How does a small protein hold a surface that is greasy in some places and positively charged in others? That is the problem posed by this site on a transposase from Cyanophyceae, of which the sequence here may be a single domain. One stretch of the target offers A30, I33 and L34 beside the positive side chains of R24 and R37. Another offers W51 and L54 among the polar Q55, Q58, H63 and S64, with the acidic E48 close by. A binder has to cover the greasy parts, satisfy the polar ones and avoid setting positive charge against positive charge. Every structure and every binding effect described here is computed, not measured.

Target sequence: MGAGTKYNVRLTPEQREDLQRVARNGYQSAKMILHARILLMADRAHPEGNWTDLQIAQALSVHSNTVARIRKLFVTGGEERALNRKVRETPPVKPKIAGEKAQRLLELYASQPPKGKDYWSLSLLVSELKARGLVKSICRETVRKVLKEHGIVLSRRKISP

The starting binder is an 89-residue minibinder. Its E2 and L5 sit in an opening loop, V13 to R21 lie on helix 1, and N35 to L50 lie on helix 2. It is the first reference. A variant that comes out ahead replaces it.

Starting binder: QEPELPPEQARRVYRHNMRRRREGPLPRDAEGFENLLEVLREVLRNLRRLIRETRDPELRRVKREYYRQLRRHYRELLRAYREWLRRNQ

Computed backbone of the complex, before any changes:
């Protein structure tokens, strides 16, 4: 009875607008987008919100414990805590992306992976760039750097089931 | 393990979520496309696992229908991103 109401999410209009930008337009990391969607569904102040933890978990394919944790983070630490935002103390150093190789890599990444593959990997991108004649040579590190500079991270540590 | 929604509730939740995912304009830059695609990849991966773990045949079928709709949405978004990249050369 009382446990389900411990952390009630009520968004201010400003918070709701910000979370909608995060969730709708993809300007934040995938994790932040997911957390924003959890909060928007949880919002008791909005007619399209107030879904239960189980309903939210089913909609977003997460465990209800994740939903409960994000509610707690928001109620105790606000939007900043719930979205896991960090305040940068110094700007990151960014080499500029230049050249035809970067464009061709990004175009390839946007296309469908080859038959039998669900997702691109760094090694797959390297092999396909060469196989399709888009570059003469390119190393994995260059592919990783170009993708990272465009906000794309292909995790080597992708979670093993 | 975590309780499951009854099949009719699951259909209602999935319909709501599909509507929300299709709302709004497409992203205006590469970062926006990539972040939405990454969310969908993670959701699809998790849902595939949850389908395998679902014992009720009717609920499993409902989840498979949802998976198919999400996969279709993922491919549509990926196609839109490819078109966006071509136009913004």
């Amino acid at each position: 009875m009382g446990a389900g109401t411990k952390y009630n999410v009520r968004l201010t209009p400003e918070q709701r607008e910000d979370l909608q930008r995060v969730a709708r337009n993809g300007y934040q990391s995938a994790k932040m987008i997911l957390h924003a969607r959890i909060l928007l569904m949880a919002d008791r102040a909005h007619p399209e919100g107030n879904w239960t933890d189980l309903q939210i978990a089913q909609a977003l394919s997460v465990h209800s414990n994740t939903v409960a944790r994000i509610r707690k983070l928001f109620v105790t630490g606000g939007e900043e805590r719930a979205l896991n935002r960090k305040v940068r103390e110094t700007p990151p150093v960014k080499p500029k992306i230049a050249g035809e190789k970067a464009q061709r890599l990004l175009e390839l990444y946007a296309s469908q992976p080859p038959k039998g593959k669900d997702y691109w990997s760094l090694s797959l991108l390297v092999s396909e760039l060469k196989a399709r004649g888009l570059v003469k040579s390119i190393c994995r590190e260059t592919v990783r750097k170009v993708l990272k500079e465009h906000g794309i991270v292909l995790s080597r540590r992708k979670i093993s089931p | 393990q975590e309780p499951e929604l009854p099949p009719e509730q699951a259909r209602r939740v999935y319909r709501h979520n599909m509507r929300r995912r299709r709302e709004g304009p497409l992203p205006r830059d590469a970062e926006g496309f990539e972040n939405l695609l990454e969310v969908l990849r993670e959701v699809l991966r998790n849902l595939r696992r949850l389908i395998r773990e679902t014992r009720d045949p009717e609920l499993r079928r409902v989840k498979r229908e949802y998976y198919r709709q999400l996969r279709r949405h993922y491919r549509e978004l990926l196609r839109a991103y490819r078109e966006w990249l071509r136009r913004n050369q």

Q: In the reference, loop residue E2 packs against the target's L54, H63 and S64 and hydrogen-bonds to H63 and to the backbone of S64. What does E2M do?

A: It is predicted to be strongly damaging, and the reference stays. The model finds no reliable placement for M2. Methionine is similar in length but has no charge and cannot replace the side chain's hydrogen bonds, which probably matters beside H63 and S64.

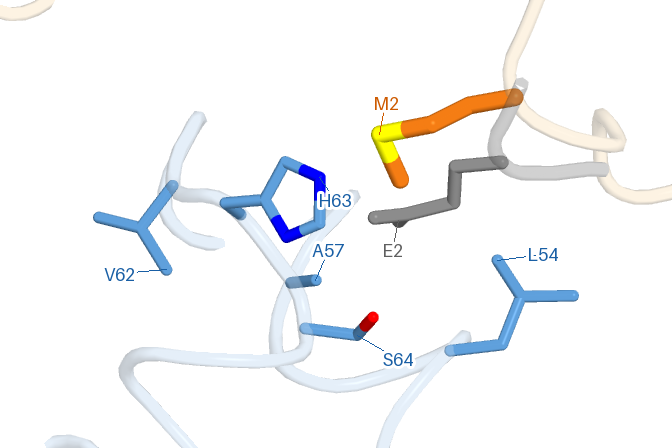
E2M in close-up, with the old side chain gray, the new one orange and target residues including L54, H63 and S64 blue. In every panel, a dashed line is a polar contact in that particular model; the text counts only contacts that most of the models share.

Q: E34 is on helix 2 and has no steady contact with the target. What follows from E34P?

A: The variant is expected to be a much weaker binder, so E34 is kept. No lost contact can explain this, and the pose of P34 is itself uncertain. Proline fits poorly within a helix, so the likelier harm is to the binder's own shape.

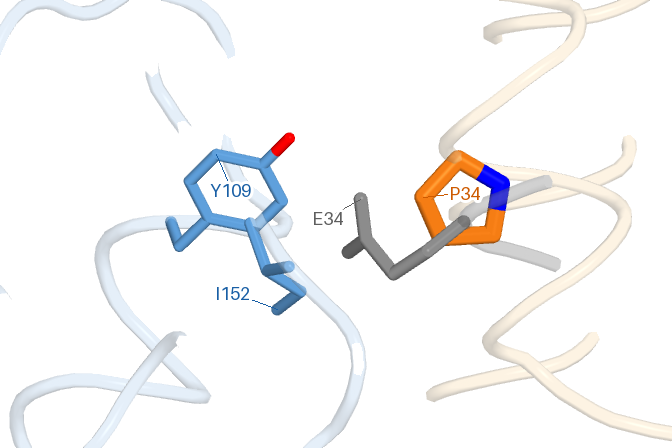
E34P laid onto the earlier design's pose, with target residues Y109 and I152.

Q: Position 2 again, now with a polar replacement: how does E2N fare?

A: It falls far behind in the prediction, and E2 remains. N2 has no dependable modelled pose. Asparagine can hydrogen-bond, but it is shorter than glutamate and uncharged, so polarity alone seems not to be enough here.

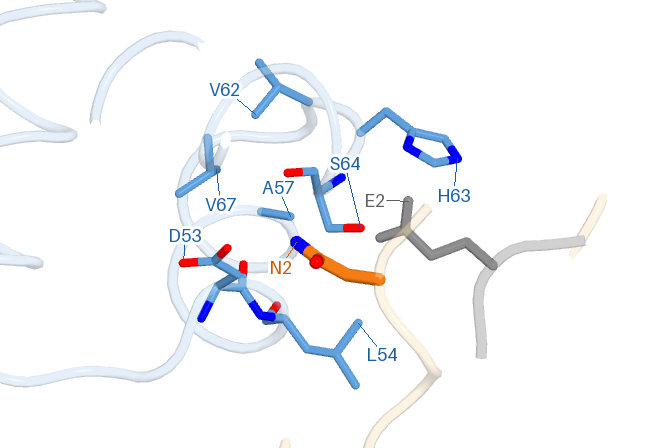
E2N laid onto the earlier design's pose, with target residues including L54, H63 and S64.

Q: G32, on helix 2, only grazes the target's N25 and G26. What does G32E change?

A: The modelled interaction gets weaker, and the reference is unchanged. E32 actually gains contact, packing on N25, G26 and Y27, so the contact list does not explain the loss. One possibility is that a larger side chain crowds a place that suits glycine.

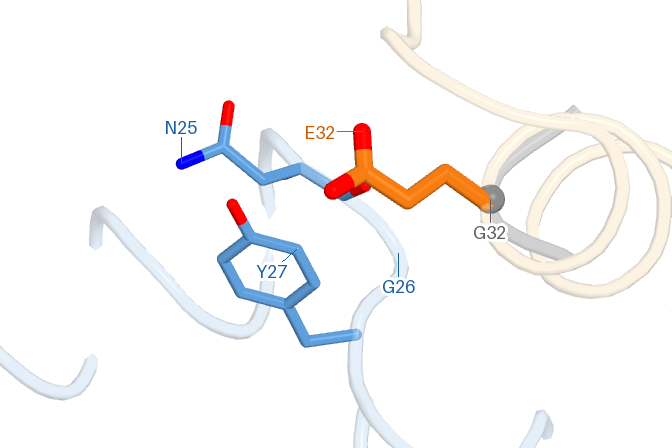
G32E in close-up, with target residues N25, G26 and Y27.

Q: Further along helix 2, V43 lightly touches the target's L60 and S61. What is the effect of V43M?

A: This substitution is predicted to be advantageous, and M43 joins the reference. M43 packs properly on L60 and S61, and its backbone hydrogen-bonds to S61. The longer, still greasy side chain probably reaches L60 better. The pose also shifts: P3 gains L54 and R21 gains R37, while E4 loses its hydrogen bond to Q58, V13 loses A59 and L50 loses S61.

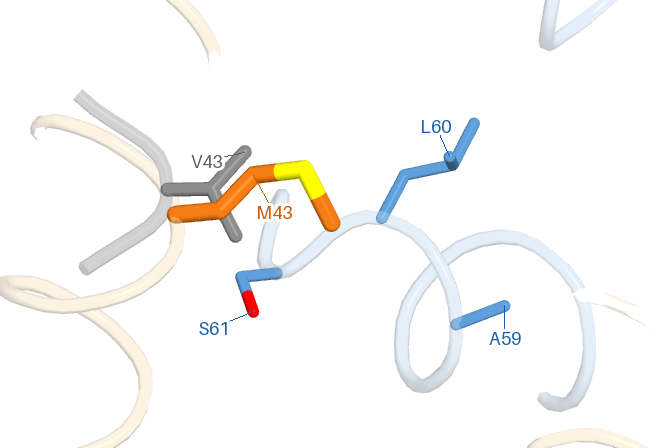
V43M in close-up, with target residues A59, L60 and S61.

Q: With M43 in place, what does a large aromatic do at position 32, as G32Y?

A: The calculation strongly disfavors it, and G32 stays. Y32 has no trustworthy pose, so its contacts cannot be read. As with glutamate, the added bulk is a plausible cause.

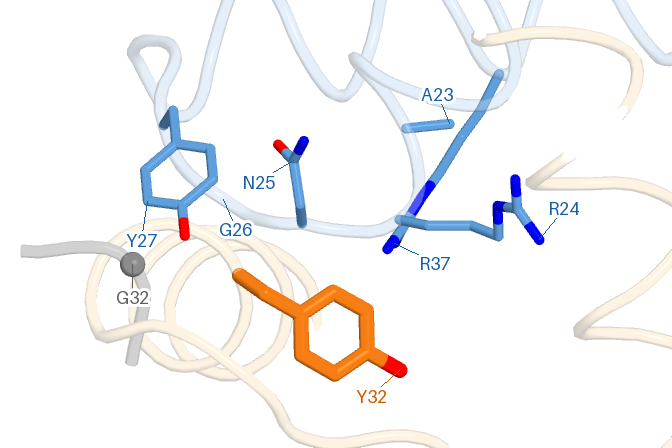
G32Y laid onto the earlier design's pose, with target residues including R24, N25, G26 and R37.

Q: H16, on helix 1, packs on the target's W51. What happens with H16V?

A: The variant is expected to be a far weaker binder, and H16 is retained. V16 still packs on W51, but it is smaller and not aromatic, so it is probably a poorer partner for the tryptophan ring. In the shifted pose P3 loses L54 and R21 loses R37, although E4 regains its hydrogen bond to Q58 and V13 its packing on A59.

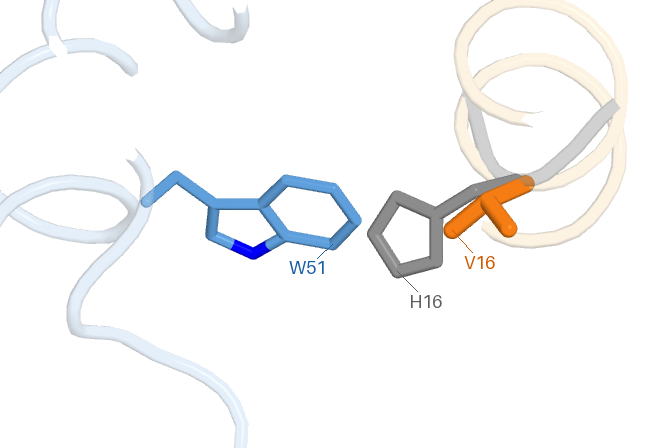
H16V with the old binder laid onto the new pose, beside target residue W51.

Q: P3, in the opening loop, packs on the target's L54. What does P3W do?

A: It comes out far behind in the prediction, so P3 stays. W3 merely brushes L54 and Q58, and Y14 loses both its hydrogen bond to Q58 and its packing there. Tryptophan is probably too bulky for this spot.

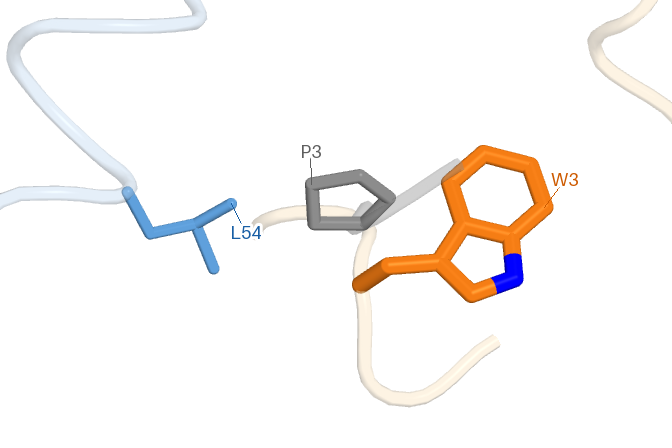
P3W with the old binder laid onto the new pose, beside target residue L54.

Q: Y14, on helix 1, hydrogen-bonds to Q58 and packs on Q58 and A59. How does Y14Q compare?

A: The modelled interaction gets much weaker, and Y14 is kept. Q14 has no settled pose. Glutamine can still form hydrogen bonds but has no aromatic ring, which suggests that the tyrosine's packing matters too.

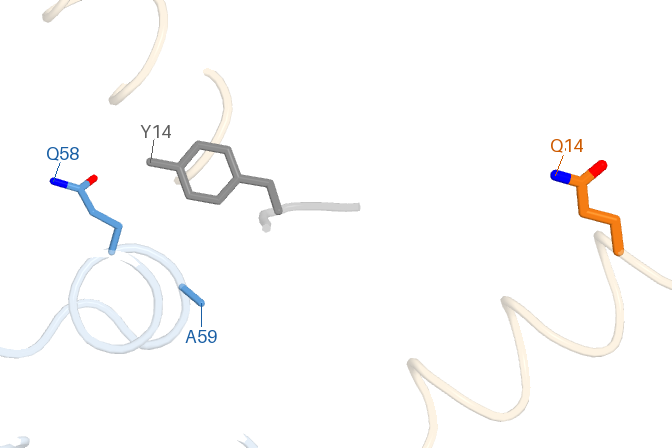
Y14Q laid onto the earlier design's pose, with target residues Q58 and A59.

Q: R21, near the end of helix 1, packs on the target's R37 although both are positively charged. What does R21Y do?

A: The calculation favors it, and Y21 enters the reference. Y21 packs on A23, R24 and R37. The substitution removes a like-charge clash and puts an aromatic ring beside the arginines, a likely reason for the gain, though the pose shifts as well.

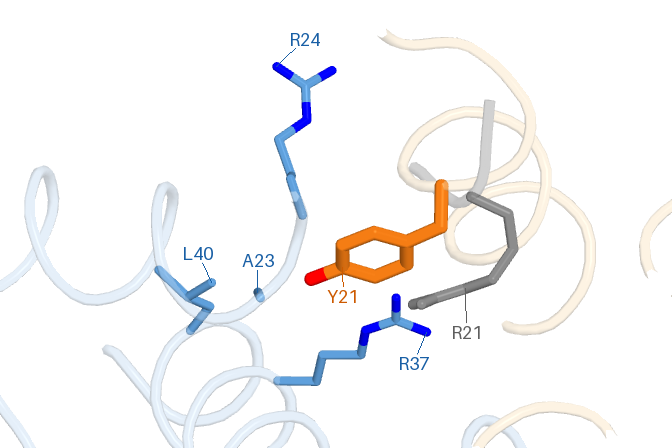
R21Y with the old binder laid onto the new pose, beside target residues A23, R24, R37 and L40.

Q: E4, in the loop, makes only slight contact with L54. What comes of reversing its charge with E4K?

A: It is predicted to be severely damaging, and E4 remains. K4 touches L54 just as lightly, so the direct contacts do not account for the drop. The pose moves, but the cause stays unclear.

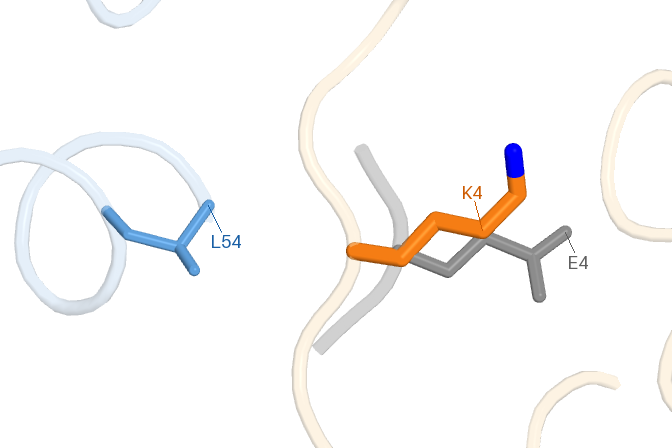
E4K with the old binder laid onto the new pose, beside target residue L54.

Q: The reference now carries M43 and Y21. Does H16V behave differently in this setting?

A: No: it is again expected to be a far weaker binder, and H16 stays. V16 keeps its packing on W51, yet R20 loses its salt bridge with E48 and Y21 loses A23. The earlier inference still fits: a small aliphatic side chain probably serves W51 less well than histidine's ring.

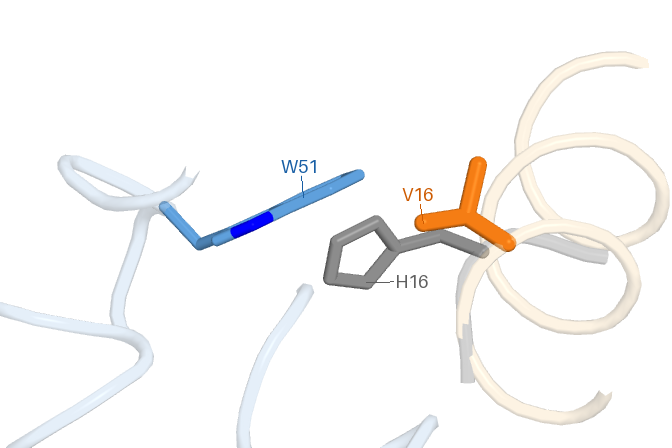
H16V on the updated reference, with the old binder laid onto the new pose beside target residue W51.

Q: At the start of helix 2, the side chain of N35 hydrogen-bonds to the backbone of G26 and Q28. What does N35K do?

A: The variant lands far behind the reference, which keeps N35. K35 gains packing on Y27, Q28 and I33 and hydrogen-bonds to the backbone of Y27 and Q28, but gives up S29. Meanwhile Y21 loses A23 and R24, and L36 loses G26. The longer, charged side chain may disturb its neighbors more than its own contacts repay.

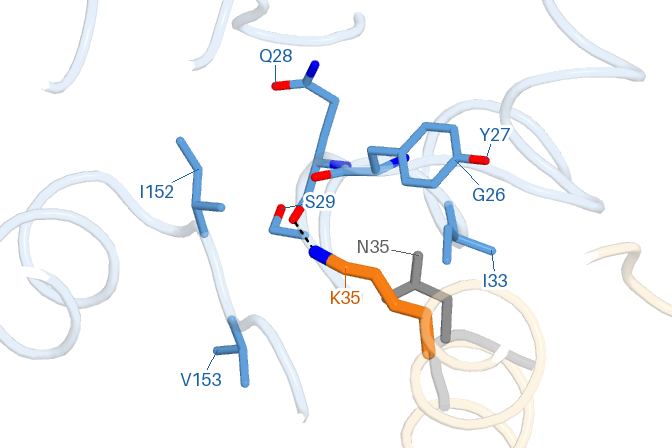
N35K with the old binder laid onto the new pose, beside target residues including G26, Y27, Q28 and I33.

Q: V39, mid-helix 2, packs on the target's A30, I33 and L34. What does V39F bring?

A: A stronger predicted binder, so F39 is carried forward. F39 keeps all three contacts and adds R37, probably because its larger aromatic surface covers more of this greasy patch. Elsewhere N17 trades A59 for M41 and L50 regains S61, while Y21 gives up A23 and R24.

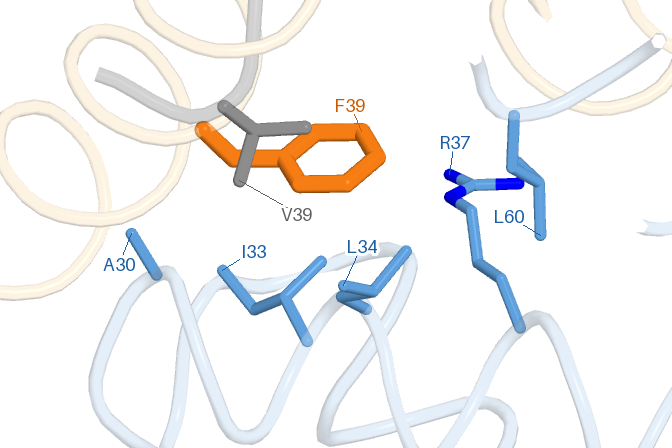
V39F in close-up, with target residues A30, I33, L34, R37 and L60.

Q: V13, on helix 1, packs on W51, Q55 and A59. What does V13N do?

A: It is disfavored by the calculation, and V13 stays. N13 keeps only W51, while H16 loses E48 and N17 loses M41. A polar side chain is probably a poor substitute for a greasy one here.

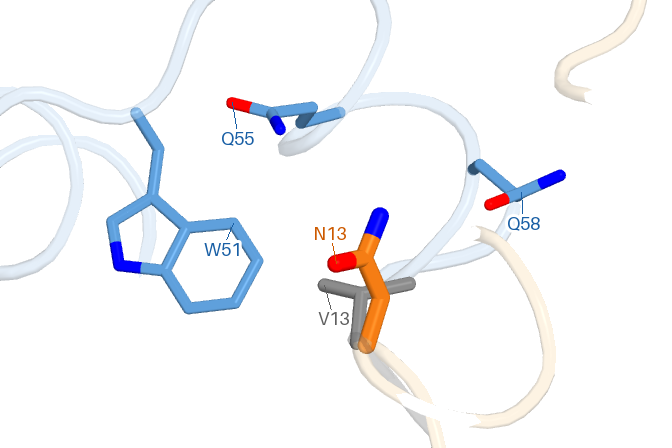
V13N with the old binder laid onto the new pose, beside target residues W51, Q55 and Q58.

Q: F39 packs on A30, I33, L34 and R37. What does adding a hydroxyl, as F39Y, change?

A: Very little: the substitution is tolerated, roughly level with the reference, which keeps F39. Y39 makes the same four contacts, so the aromatic ring seems to matter more than the hydroxyl.

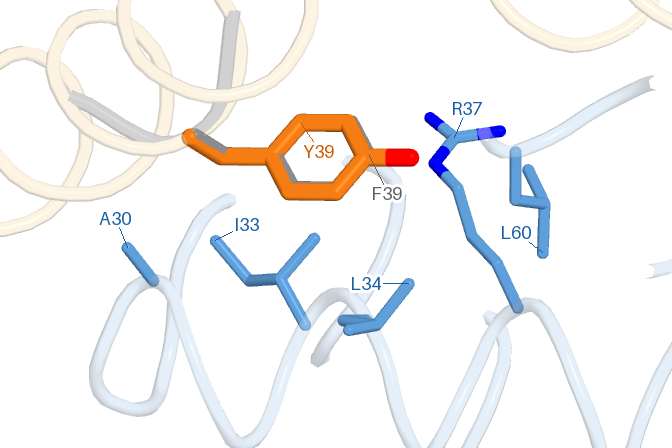
F39Y with the old binder laid onto the new pose, beside target residues A30, I33, L34, R37 and L60.

The best design overall is therefore the reference carrying V43M + R21Y + V39F, predicted to bind far more strongly than the starting binder.

Final binder: QEPELPPEQARRVYRHNMRRYREGPLPRDAEGFENLLEFLREMLRNLRRLIRETRDPELRRVKREYYRQLRRHYRELLRAYREWLRRNQ

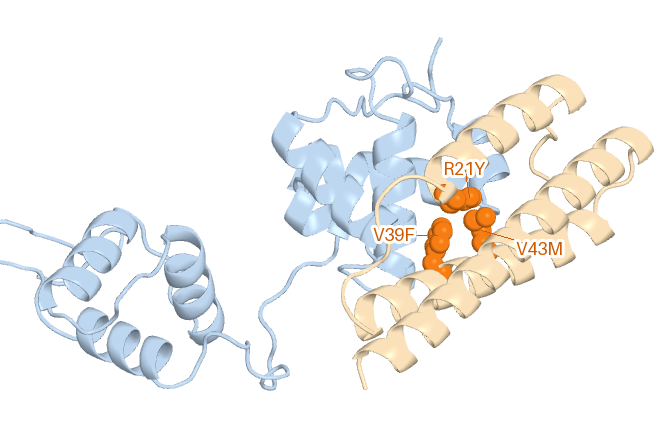
The whole final complex, with the target pale blue, the binder pale orange and the side chains that differ from the start shown as orange spheres.

What does this target want from a binder? The predictions favor a broad aromatic at position 39, phenylalanine or tyrosine alike, over A30, I33, L34 and R37. They favor tyrosine over arginine at 21, near R37, and a long greasy methionine at 43, by L60. Because poses shift with these changes, the new contacts may not be the whole cause. Around W51, Q55 and Q58, the predictions favor keeping V13 greasy, H16 as histidine rather than valine, and Y14 as tyrosine rather than glutamine. At the loop, E2 appears to need both its length and its charge beside H63 and S64, P3 is better left compact, and E4 should not become lysine, though why is unclear. N35 suits the backbone of G26 and Q28 better than lysine does. What to avoid is bulk at G32, proline at position 34 within helix 2, and positive charge facing R37.